Scientist: The target is a prenyltransferase from Pseudomonadota, possibly a single domain of it: MPTPSTNDLPLAVDLDGTLIRTDVFARQLLSFVAREPWRVPQLLVWFARGRAYVKARLAGYAPDPATLPYDERVLAWLQAERARGRTIVLASASDRRAVEAVAAHVGVFDAVFASDGRTNLKARRKAEALKAAFPQGFVYAGNESADLAVWEAAAGVVLVNCDPALARKCRSRFAIECSFPR

The starting minibinder is: SRARRRAFRRELRVMRLIIKYIGALPDDDENNKFYISLIAFAWDAVNAGASADDVERAVRRRYRDHVRARQ

Colleague: Every structure and binding effect we discuss is computed, not measured.

Scientist: Binder L12, in helix 1, rests against target A34. Is L12→R predicted to be an improvement or a regression in binding?

Colleague: A regression. No reliable bound arrangement emerges, but a charged side chain probably suits this nonpolar spot poorly.

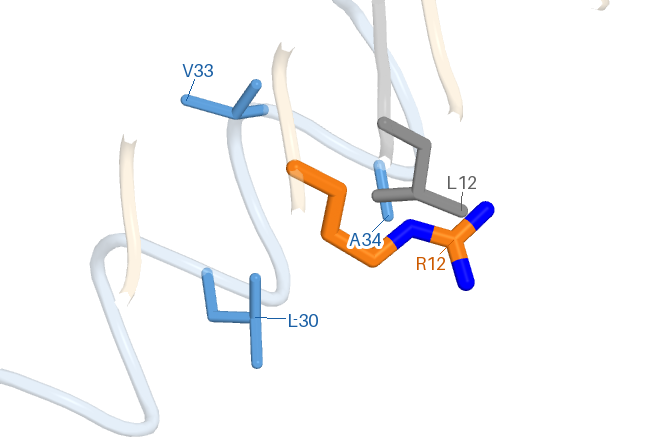
L12→R beside target L30, V33 and A34, with the old side chain gray, the new one orange and target residues blue. Only one of the repeated predictions is pictured each time, with dashes for its possible hydrogen bonds; only those that persist from model to model count as bonds in the text.

Scientist: Binder R16, a turn along, touches target L30. What does R16→N do to predicted affinity?

Colleague: It lowers it. The binder's placement becomes uncertain; asparagine may be too short to cover the leucine as arginine's long stem does.

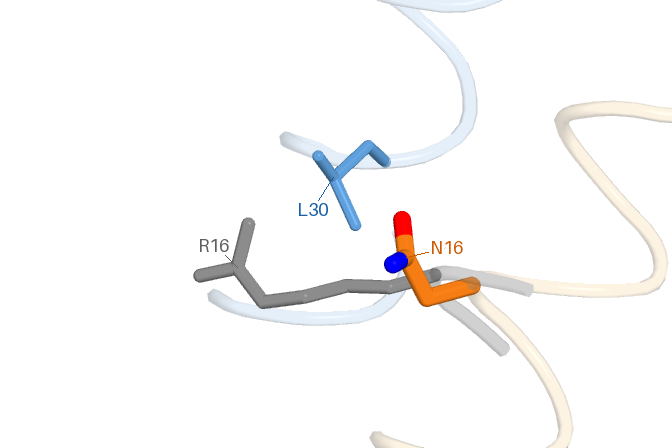
R16→N beside target L30.

Scientist: D27, in the binder's loop, forms salt bridges with target R51 and K55. Is D27→Y expected to increase affinity?

Colleague: No, a decrease is expected. The new contacts can't be trusted, but losing a negative charge beside these positive residues is a plausible cause.

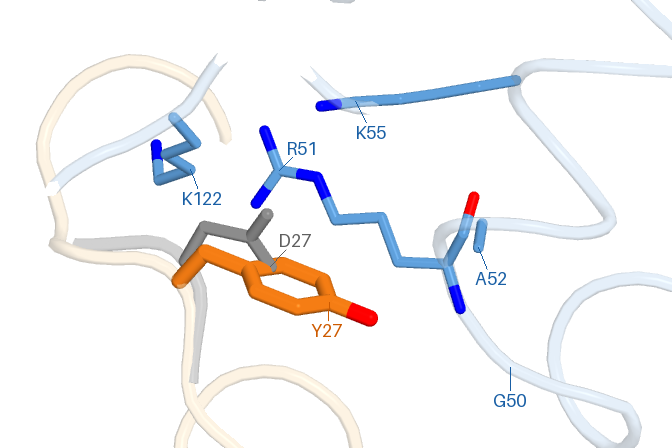
D27→Y laid onto the earlier design's pose, with target G50, R51, A52, K55 and K122.

Scientist: Binder I19, in helix 1, meets target A26, L29 and L30. Does I19→L improve or weaken modelled binding?

Colleague: It weakens it, leaving no dependable pose. Both residues are hydrophobic and equally large, so shape probably matters. The starting design remains the current lead.

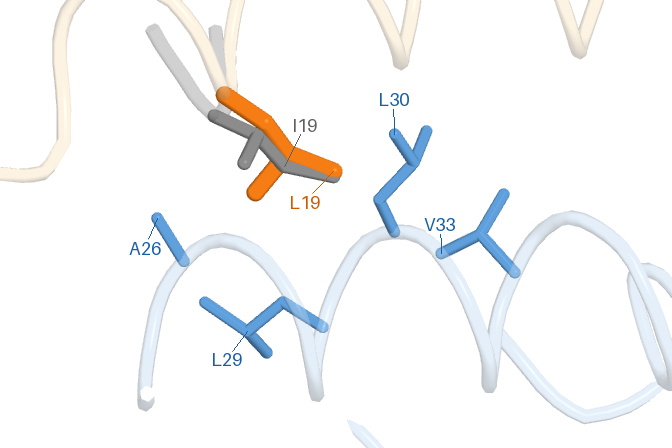
I19→L laid onto the earlier design's pose, with target A26, L29, L30 and V33.

Scientist: Binder G23, late in helix 1, only grazes target D23 and A26. Tell me what G23→I does to affinity.

Colleague: It raises predicted affinity greatly, and this candidate becomes the current lead. Isoleucine lies against target D23, F25 and A26, probably filling space glycine leaves empty and perhaps steadying the helix. Elsewhere, binder F8 gains target W38, and binder E11 gains target P37 and V40. Binder I22 loses target L29, and binder D27 loses its salt bridge to target R51.

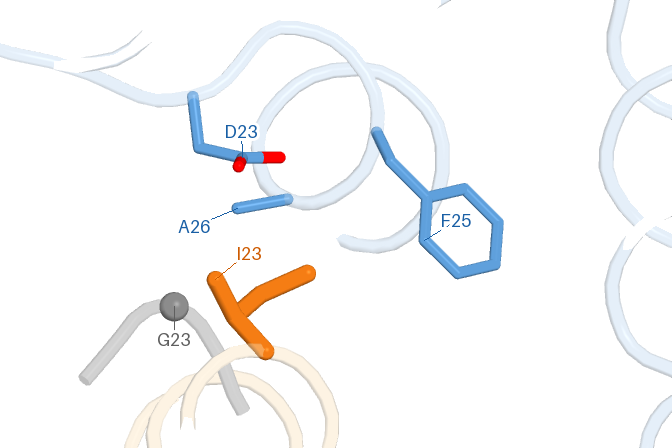
G23→I beside target D23, F25 and A26.

Scientist: With that isoleucine covering target D23, F25 and A26, is I23→V expected to increase affinity?

Colleague: No change is expected. Valine keeps target D23 and A26 but misses F25, suggesting that contact is dispensable here. Isoleucine stays.

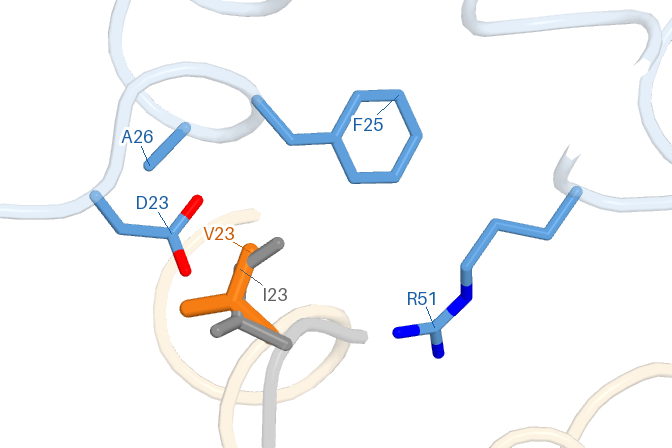
I23→V beside target D23, F25, A26 and R51.

Scientist: Binder Y35, in helix 2, touches target F47 and hydrogen-bonds to target R51. Is Y35→I a predicted improvement or regression?

Colleague: An improvement, so it joins G23→I in the current lead. Isoleucine keeps the F47 contact, while target R51 gains hydrogen bonds to binder N32 and the backbone of binder P26. N32 releases target F47's backbone, and binder I22 regains target L29. Removing tyrosine may let the arginine settle against the loop.

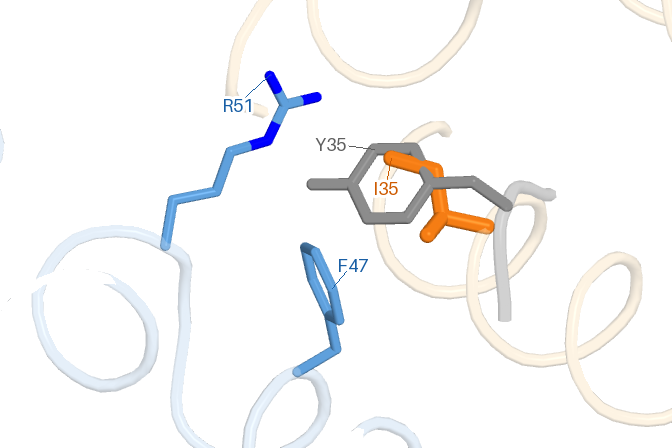
Y35→I beside target F47 and R51.

Scientist: Binder I35 now leans on target F47. What does I35→L do to computed affinity?

Colleague: It leaves it about unchanged, so I35 stays. Leucine only brushes target F47 and R51, and binder I39 loses target L43. The earlier gain may therefore owe more to removing tyrosine than to close packing here.

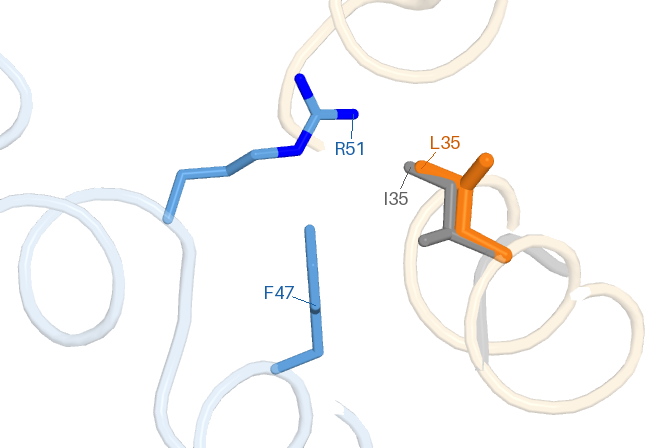
I35→L beside target F47 and R51.

Scientist: Binder N31, early in helix 2, scarcely reaches target R51. Should we expect N31→S to increase affinity?

Colleague: No, the prediction is about level, and the mutation is dropped. Serine is just as marginal, which probably explains it. Binder D27 picks up target N120 without evident benefit.

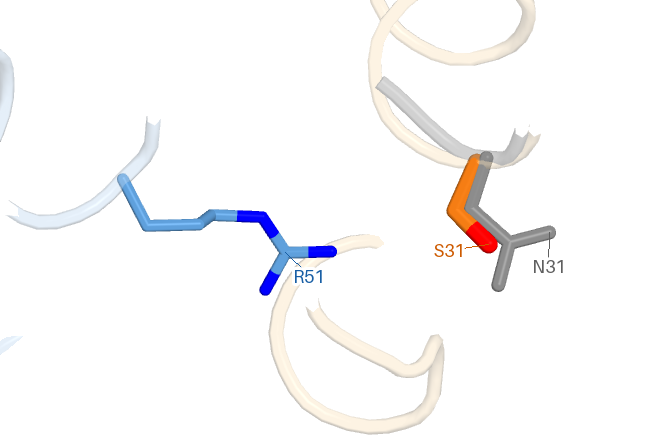
N31→S beside target R51.

Scientist: L25, in the binder's loop, hydrogen-bonds through its backbone to target R51. Is L25→P an improvement or a regression over the current lead?

Colleague: A large predicted regression, although that bond survives. Binder E11 loses target P37 and V40, and binder L12 loses target V33. Binder M15, D27 and W43 gain target L30, N120 and V33, respectively. The local contact doesn't explain the drop; proline's rigid ring may strain the loop and shift helix 1.

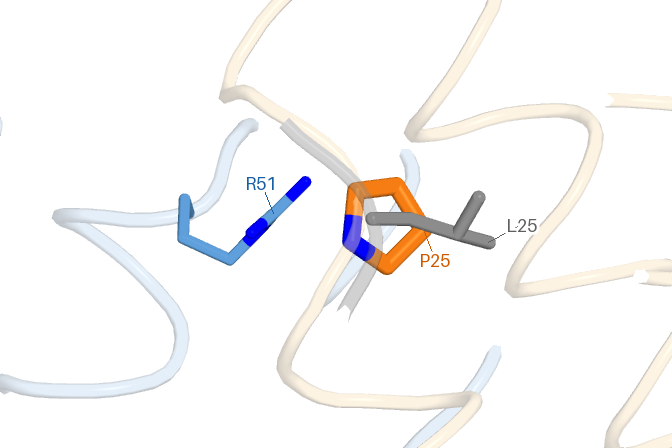
L25→P beside target R51.

Scientist: Back to binder I19, against target A26, L29 and L30. Tell me what I19→V does to affinity.

Colleague: It leaves predicted affinity essentially unchanged, and I19 stays. Valine reaches the same residues. Like isoleucine, it branches at the beta carbon, next to the backbone. Leucine branches farther out, which may explain its poorer showing in the starting design.

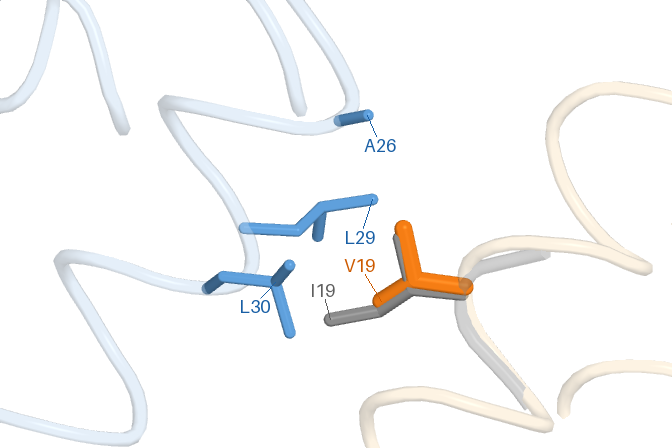
I19→V beside target A26, L29 and L30.

Scientist: Binder I23 still contacts target D23, F25 and A26. Is I23→L expected to strengthen binding?

Colleague: No change is expected, so the current lead stands. Leucine keeps target D23 and F25 but loses A26, while binder D27 gains target N120. This position seems to need hydrophobic bulk more than one exact shape.

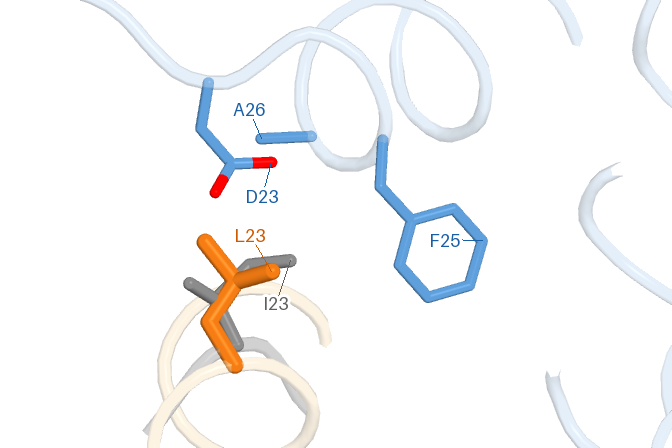
I23→L beside target D23, F25 and A26.

Scientist: Binder I22, in helix 1, nestles among target F25, L29 and F47, with a backbone hydrogen bond to target R51. Is the I22→L candidate better or worse?

Colleague: Worse in predicted binding. Leucine keeps those interactions and also presses against R51. However, binder I35 loses target F47, and binder I36 loses target L44 and A48. The altered branching may nudge helix 2 away from the target.

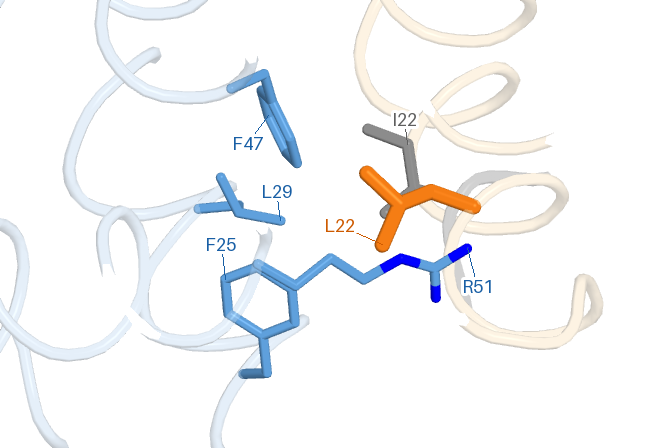
I22→L beside target F25, L29, F47 and R51.

Scientist: Binder F8, early in helix 1, lies against target P37 and W38. What does F8→W do to modelled affinity?

Colleague: It leaves it about the same, so F8 stays. Tryptophan meets the same partners, and binder D27 gains target N120. The larger ring apparently adds little.

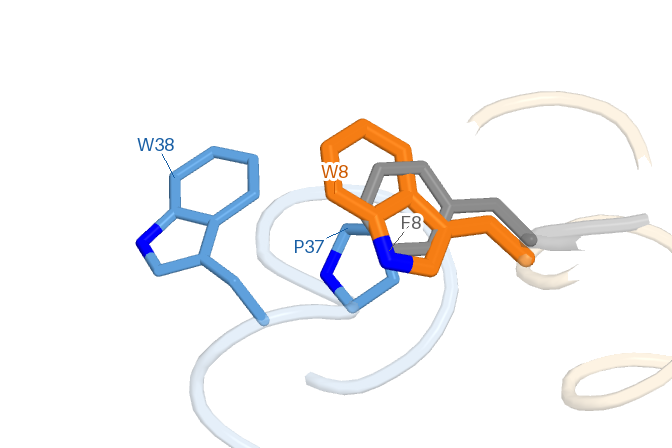
F8→W beside target P37 and W38.

Scientist: Consider binder I23 again, touching target D23, F25 and A26. With Y35→I now present, is I23→V expected to increase affinity?

Colleague: No, again no change is expected. Valine gives up target F25 and holds D23 and A26, so its smaller bulk seems sufficient in either background.

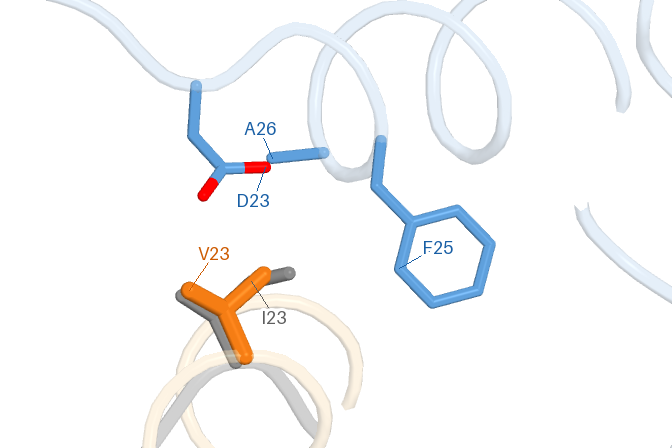
I23→V beside target D23, F25 and A26.

Scientist: Which candidate is best overall?

Colleague: The one carrying G23→I and Y35→I, which has a confidently modelled interface and is predicted to bind far better than the start: SRARRRAFRRELRVMRLIIKYIIALPDDDENNKFIISLIAFAWDAVNAGASADDVERAVRRRYRDHVRARQ

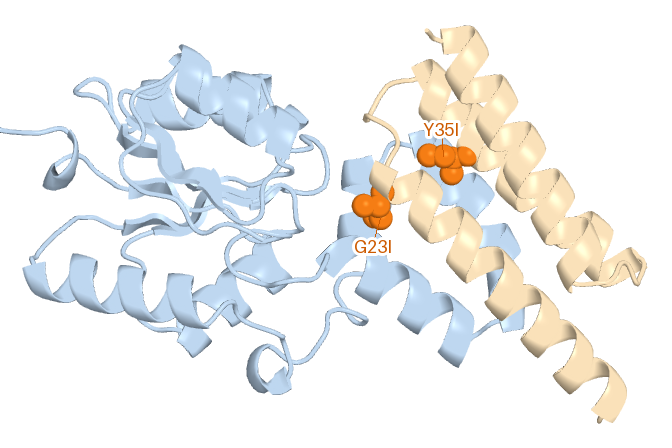
The final complex, with the target pale blue, the binder pale orange and the side chains from G23→I and Y35→I as orange spheres.

Scientist: So what does this target want from a binder?

Colleague: The predictions favor two helices presenting a largely hydrophobic face. Binder F8, L12, M15, I19, I22 and I23 cover the target's nonpolar residues from F25 to W38. Binder I35, I36, I39, A40 and W43 cover those from W38 to A48, though only position 35 is varied among these. Between the helices, the binder's loop backbone, D27 and nearby N32 hold target R51 through polar contacts.

On the binder, the predictions favor an aliphatic residue at 23, where isoleucine, valine and leucine perform alike, and isoleucine or leucine over tyrosine at 35. Shape appears stricter at 19, which takes isoleucine or valine, and at 22, which prefers isoleucine to leucine. Position 8 accepts phenylalanine or tryptophan, and 31 accepts asparagine or serine. They disfavor arginine at 12, asparagine at 16, leucine at 19, glycine at 23, tyrosine in place of the acidic D27 and, strongly, proline at 25.